# Nanobody design against a Pasteurellaceae helix-turn-helix protein

The target was a helix-turn-helix domain-containing protein from Pasteurellaceae.

Target sequence: MTTQSETIQTIEQAQSVQPYQKKLINIEEVKAITGFSTTTIYKLMNKGEFPKAKKCGRSTRWRLADIESYIAS

Starting nanobody, numbered sequentially along the chain: EVQLVESGGGLVQPGGSLRLSCAASGFPFYIYYMSWVRQAPGKGLEWVSYISGYLGTANYADSVKGRFTISRDNSKNTLYLQMNSLRAEDTASYYCARYIILRREFSVWGQGTLVTVSS

A model of the two together, with the target as the first chain:
């Protein structure tokens, strides 16, 4: 049930909201578009005041859409 | 080499329309906010509009709302400004700029393209 629901949601997102489907960006790209330092980003994350990162293996990534929504708030 | 190159300016009558283009190169265009800024003859810089890189969220100065539309095509690394219902006070050099919205800073500028609105 849970696995099937996740697959269905992913398919629906891909079919309904296309070409800006969530793109993952790295710390250097987050710094570039926000103007924040690495220290500031992690300080804000620890305080719950910045979008949470996603671990992709050993890499840390953010959804670009989440960063843009944060900037717009 | 990071570059922004504007085009599409010219002479137009009041009430007319123009579409400006800005070709970007040398950086990952799709992650950056982009902005249009203008400078009327003898005046300071006036922010016109910005657009986010991914979601396409746009914002406009009150002076151009409803008349100007900012857009981008990330597949062509190109920023656009559609200007409708042009007025004499829209006469200015229009600059494309890479924008760091949280710092309110423009990190890269184009050379500008002149728009003259006159009878």
């Amino acid at each position: 049930m849970t696995t099937q629901s996740e697959t269905i949601q992913t398919i629906e997102q891909a079919q309904s909201v296309q070409p800006y489907q969530k793109k993952l960006i790295n710390i250097e790209e987050v710094k570039a578009i926000t103007g924040f330092s690495t220290t500031t980003i992690y300080k804000l994350m620890n305080k719950g005041e910045f979008p949470k990162a996603k671990k992709c293996g050993r890499s840390t990534r953010w959804r670009l859409a989440d960063i843009e929504s944060y900037i717009a708030s | 080499e990071v570059q922004l190159v504007e085009s599409g300016g010219g002479l137009v009558q009041p009430g007319g329309s123009l579409r400006l283009s800005c070709a970007a190169s040398g950086f990952p265009f799709y992650i950056y906010y982009m902005s249009w800024v203008r400078q009327a003859p003898g005046k300071g810089l006036e922010w016109v509009s910005y657009i986010s890189g991914y979601l396409g969220t746009a914002n406009y100065a009150d002076s151009v709302k409803g008349r100007f539309t900012i857009s981008r095509d990330n597949s062509k690394n190109t920023l656009y400004l559609q200007m409708n219902s042009l007025r004499a006070e829209d006469t200015a050099s229009y600059y494309c700029a890479r924008y760091i919205i949280l710092r309110r800073e423009f990190s890269v500028w184009g050379q500008g393209t002149l728009v003259t609105v006159s009878s």

All structures and binding effects described here were computed, and none was measured.

## CDR2 and the surface around target E68

In silico, changing A to T at position 58 of the nanobody left affinity about the same. This CDR2 position made no steady contact with the target as either alanine or threonine, so the added methyl and hydroxyl groups apparently had nothing to engage. The starting sequence remained the template, the best design so far and the basis for the next change.

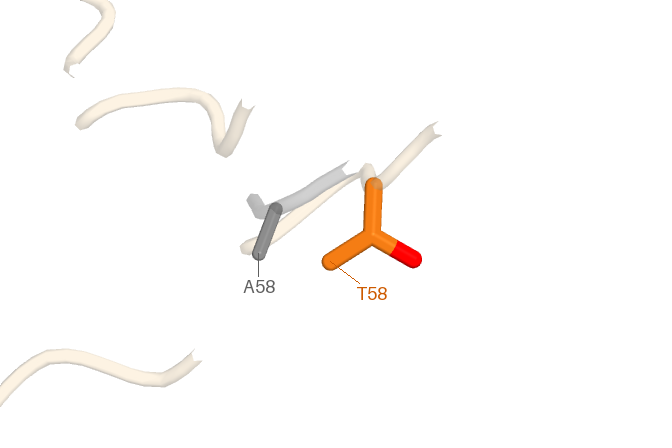
A to T at position 58, with no target residue near enough to draw; close-ups show the old side chain in gray, the new one in orange and target residues in blue. These views use one predicted model apiece and draw its polar contacts as dashes; the text counts only contacts that most of the models share.

Changing S to G at position 52 seemed, in the predictions, to diminish affinity. In the template, S52 of CDR2 formed a hydrogen bond with target E68, whereas the glycine design could not be placed reliably on the target. Glycine has no hydroxyl to offer a carboxylate and also loosens the backbone, either of which could explain the loss. Serine was kept.

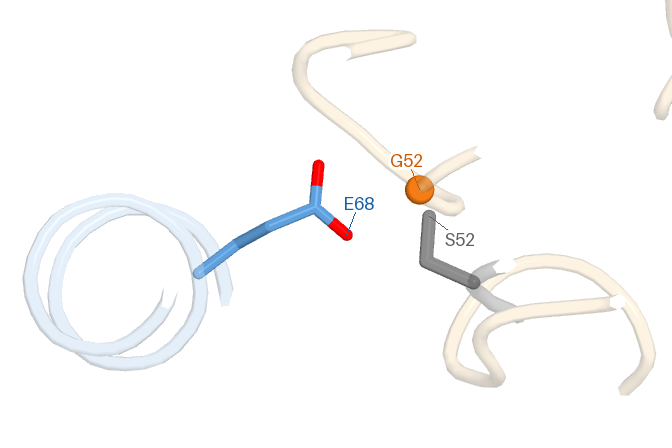
S to G at position 52, beside target E68.

With Y to V at position 54, predicted binding came out stronger than for the template. The CDR2 tyrosine had lain against target Y20, K23, L64 and A65 and hydrogen-bonded to the backbone of target Y20 and Q21. Valine gave up those bonds and the K23 contact, but fitted against target Y20, Q21, L64, A65 and E68 and kept the backbone hydrogen bond to E68. Nanobody S52 also came to rest against that glutamate. A compact nonpolar side chain probably suited this site well enough to outweigh the lost bonds. This design became the template.

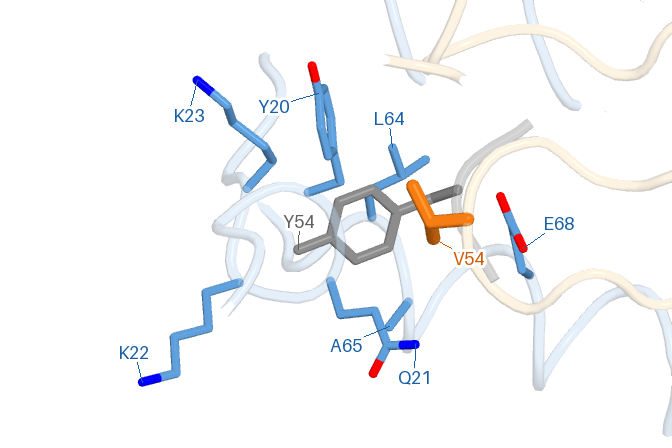
Y to V at position 54, among target Y20, Q21, K23, L64, A65 and E68.

## CDR3 and CDR1 along target residues 25 to 36

Our model estimated that R to H at position 103 diminished binding. Both CDR3 side chains touched target G35, and both residues formed a hydrogen bond with its backbone. The pose shifted, but the contacts themselves did not explain the loss, and the change was dropped.

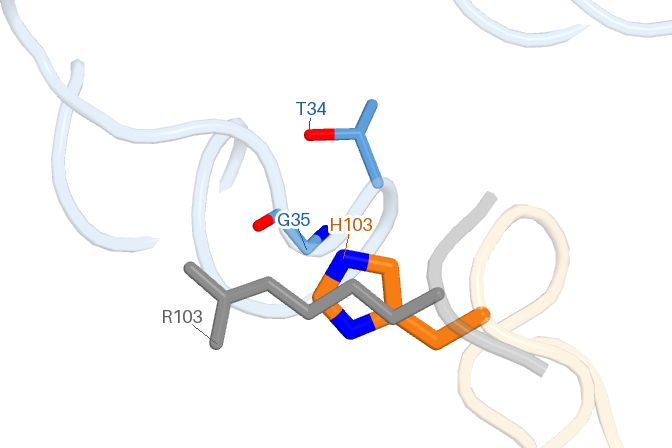
R to H at position 103, near target T34 and G35.

Introduced together into the template, I to L at position 31, I to P at position 101 and R to L at position 103 produced a predicted gain in binding. In CDR1, isoleucine had touched target E29 and I33, and leucine extended this to target I25 and L64. In CDR3, proline retained the contact with target I71, while L103 stayed against target G35 without the hydrogen bond. Nanobody S52 no longer rested against target E68, nor V54 against target Q21. Fuller coverage of a hydrophobic patch by L31 was a plausible cause, although no single change could be credited. All three passed into the new template.

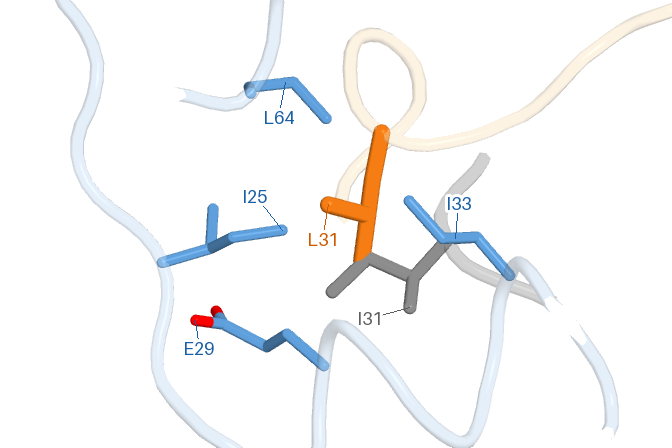
I to L at position 31, with target I25, E29, I33 and L64.

In silico, Y to R at position 32 lowered affinity for the target. The CDR1 tyrosine had covered target A32 and I33. Arginine still touched A32 and added a hydrogen bond to its backbone, but lost I33. New contacts of nanobody Y33 with target I33 and of nanobody S52 with target E68 did not make up the difference. These nonpolar target residues were probably better served by an aromatic ring than by a flexible, charged chain, and tyrosine stayed.

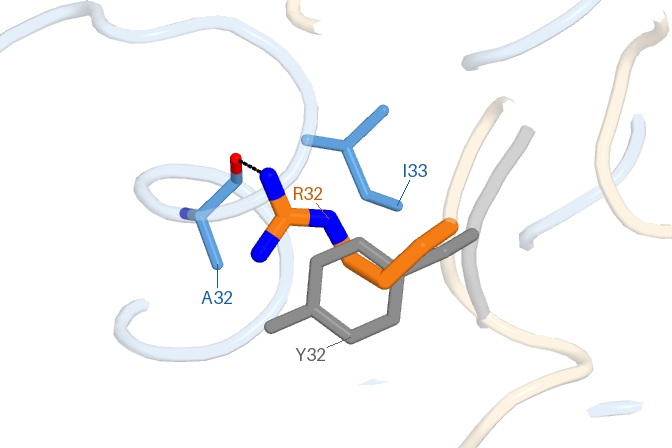
Y to R at position 32, beside target A32 and I33.

## The hydrophobic surface near target L64 and the loop at G35

The pairing of V to E at position 54 with L to R at position 103 seemed to diminish computed affinity. R103 regained the hydrogen bond to the backbone of target G35. E54 kept its contacts with target L64 and A65 and its backbone bond to E68, but no longer lay against the target's Y20 or E68. Nanobody Y30 and the framework residue N74 also lost touch with Y20. A carboxylate on a nonpolar surface, close to another glutamate, was the likelier liability, though this design could not separate the two changes. It was not adopted.

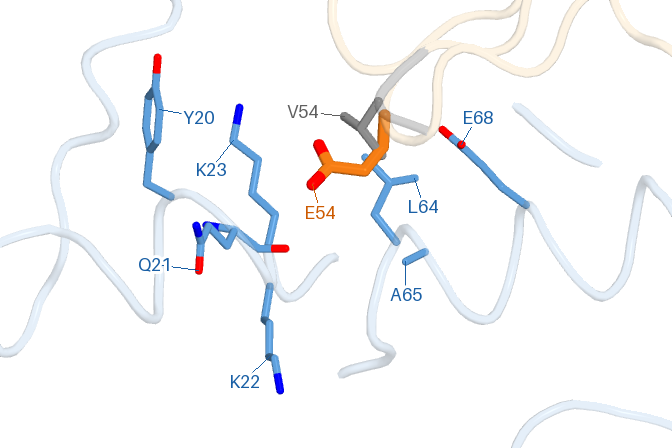
V to E at position 54, with the old binder laid onto the new pose near target Y20, L64, A65 and E68.

With L to S at position 31 and L to I at position 103, predicted binding came out far weaker than for the template. No dependable pose emerged, so only the old contacts could be read: L31 had covered target I25, E29, I33 and L64, and L103 had touched target G35. A small polar serine would have left much of that patch bare, although the isoleucine might also have contributed. Both changes were discarded.

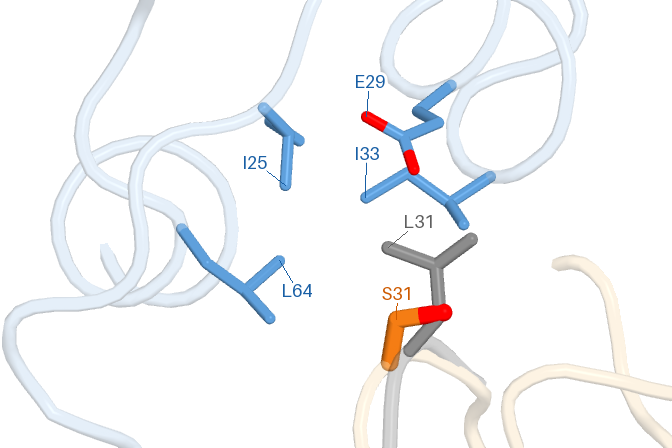
L to S at position 31, laid onto the template's pose beside target I25, E29, I33 and L64.

Our model estimated that P to T at position 28, combined with L to R at position 103, boosted binding. Position 28 in CDR1 had no steady target contact before or after. Arginine kept the contact with target G35 and restored the hydrogen bond to its backbone. That bond may have helped, but histidine had also formed it in a design predicted to be weaker, and removing a proline could have altered CDR1 indirectly. The pair was carried forward as the new template.

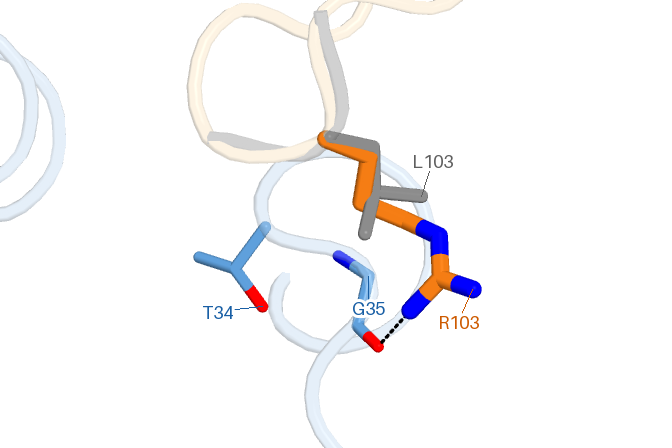
L to R at position 103, near target T34 and G35.

## The contacts around target E68, I71 and Y20

Introduced into this template, S to V at position 52 and L to I at position 102 produced a large loss in predicted binding. The complex could not be modelled with confidence. Valine lacked the hydroxyl that serine offered target E68. Meanwhile, L102 of CDR3 had nestled among target T34, F36, Y70 and I71, where isoleucine, branching closer to the backbone, might have fitted poorly. Either change could have been responsible, and neither was kept.

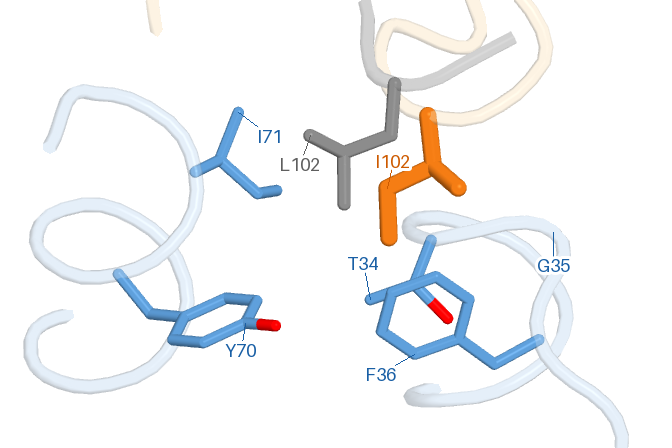
L to I at position 102, laid onto the template's pose among target T34, F36, Y70 and I71.

In silico, S to R at position 52 together with P to A at position 101 sharply lowered affinity. Again there was no trustworthy pose. Arginine can pair with a glutamate such as target E68, but it may have been too long for the space that serine occupied. Alanine, for its part, removed the proline ring that had met target I71. The template was retained.

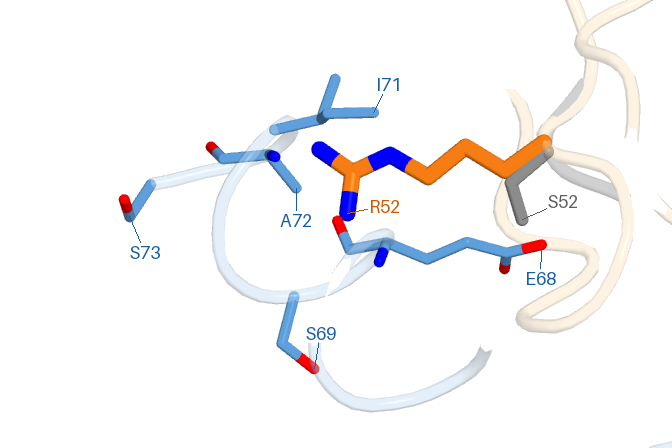
S to R at position 52, laid onto the template's pose near target E68, I71 and A72.

Changing Y to Q at position 30 and P to M at position 101 seemed to diminish predicted affinity greatly, and left the pose uncertain. Y30 of CDR1 had spanned target Y20, K23 and L64, a surface that polar glutamine would probably cover less well. Methionine replaced a compact ring beside target I71 with a long, flexible chain. Their effects could not be separated, and both were dropped.

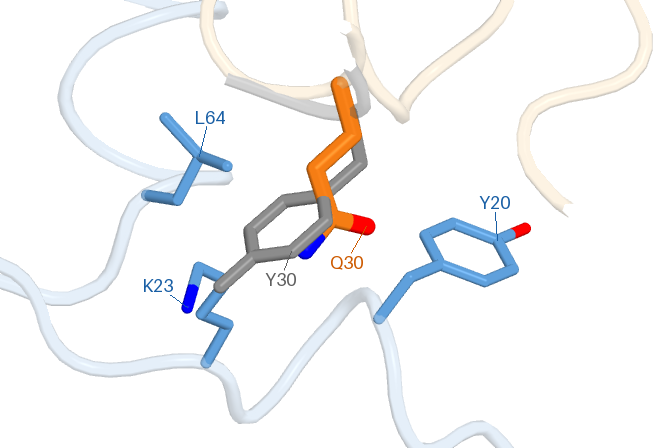
Y to Q at position 30, with target Y20, K23 and L64.

## Side-chain shape across the three loops

With L to Y at position 31 and G to R at position 56, modelled binding came out far weaker than for the template. The nanobody took up a different pose, in which Y31 touched target E28 and E29 and had left target I25, I33 and L64. In CDR2, G56 had only grazed target E68, and arginine found no steady partner. Tyrosine may have been too bulky for the leucine site, though the arginine could also have displaced the binder. The template stood.

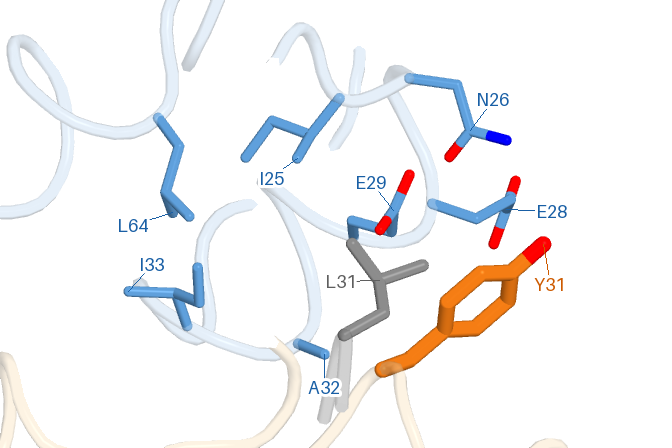
L to Y at position 31, near target I25, E28, E29, I33 and L64.

Our model estimated that V to Y at position 54, a return to the original residue, greatly diminished binding. Tyrosine kept the backbone bond to target E68 and touched target K23 and L64, but lost valine's fit against Y20, A65 and E68. In CDR1, Y30 also parted from target Y20, and L31 from target I25 and I33. The larger ring thus appeared to disturb a neighboring loop as well as its own site. Valine was kept.

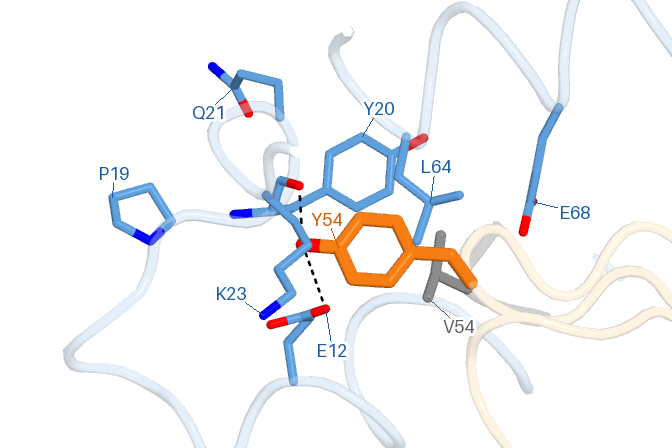
V to Y at position 54, with the old binder laid onto the new pose near target Y20, K23, L64 and E68.

Introduced alone into the template, V to E at position 54 produced a large loss in predicted binding. Glutamate touched target K23, L64 and A65 and preserved the backbone bond to E68, but target Y20 again lost its contacts with nanobody positions 30, 54 and 74. This design isolated the glutamate as harmful in the model and supported the inference that the site preferred a small, uncharged side chain. The change was rejected.

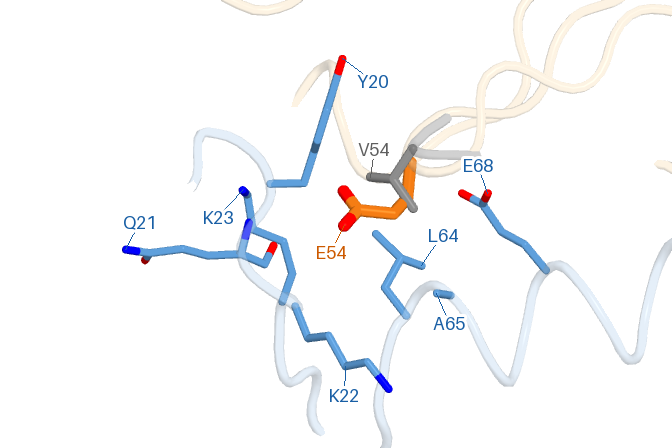
V to E at position 54, among target Y20, K23, L64, A65 and E68.

In silico, P to V at position 101 with R to Y at position 103 greatly lowered affinity. Valine still touched target I71 and tyrosine still touched target G35, but the hydrogen bond to the G35 backbone disappeared. Nanobody Y33 gained one to the backbone of target E68. These modest differences did not explain the size of the loss, especially as L103 had also lacked the G35 bond. Neither change was kept.

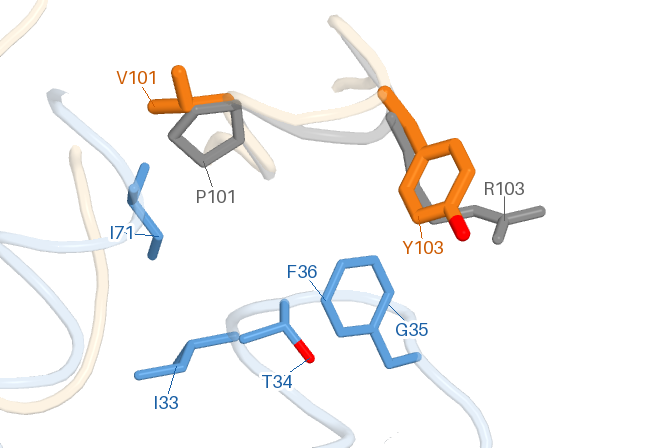
R to Y at position 103 and P to V at position 101, near target T34, G35, F36 and I71.

## The interface as a whole

The best design overall carried P to T at position 28, I to L at position 31, Y to V at position 54 and I to P at position 101, with the original R103 restored. It had a confidently modelled interface and was predicted to bind far better than the starting nanobody.

Final sequence: EVQLVESGGGLVQPGGSLRLSCAASGFTFYLYYMSWVRQAPGKGLEWVSYISGVLGTANYADSVKGRFTISRDNSKNTLYLQMNSLRAEDTASYYCARYIPLRREFSVWGQGTLVTVSS

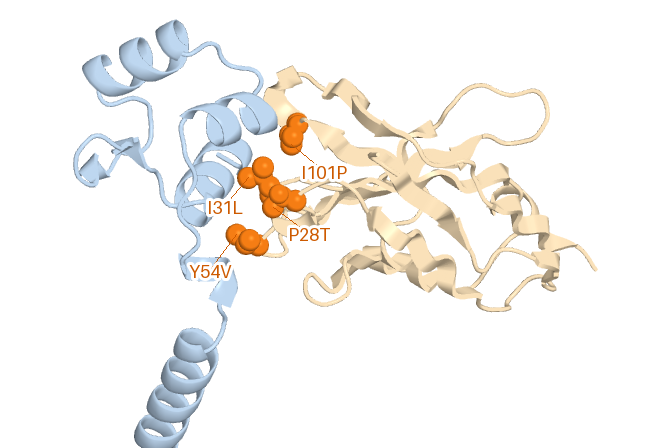
The whole final complex, with the target in pale blue, the nanobody in pale orange and side chains that differ from the start as orange spheres.

The predictions favored a largely hydrophobic interface with hydrogen bonds at target E68 and G35. In CDR2, they favored a small hydroxyl side chain at position 52, which joined the backbone of nanobody residues 53 to 55 in bonding to target E68. Position 54 did best with compact, nonpolar valine against target Y20, L64 and A65.

In CDR1, the favored residues were tyrosine at position 32 over target A32 and I33, leucine at position 31 across target I25, I33 and L64, and tyrosine at position 30 beside target Y20. In CDR3, they were proline at position 101 against target I71, leucine at position 102 beside target F36 and Y70, and arginine at position 103 reaching target G35. The evidence for positions 30, 31, 101 and 102 came only from combined changes and was less certain.

The predictions argued against tyrosine or glutamate at position 54, glycine at position 52, arginine at position 32 and histidine at position 103. More generally, they disfavored giving up close nonpolar contact for charge or an extra hydrogen bond.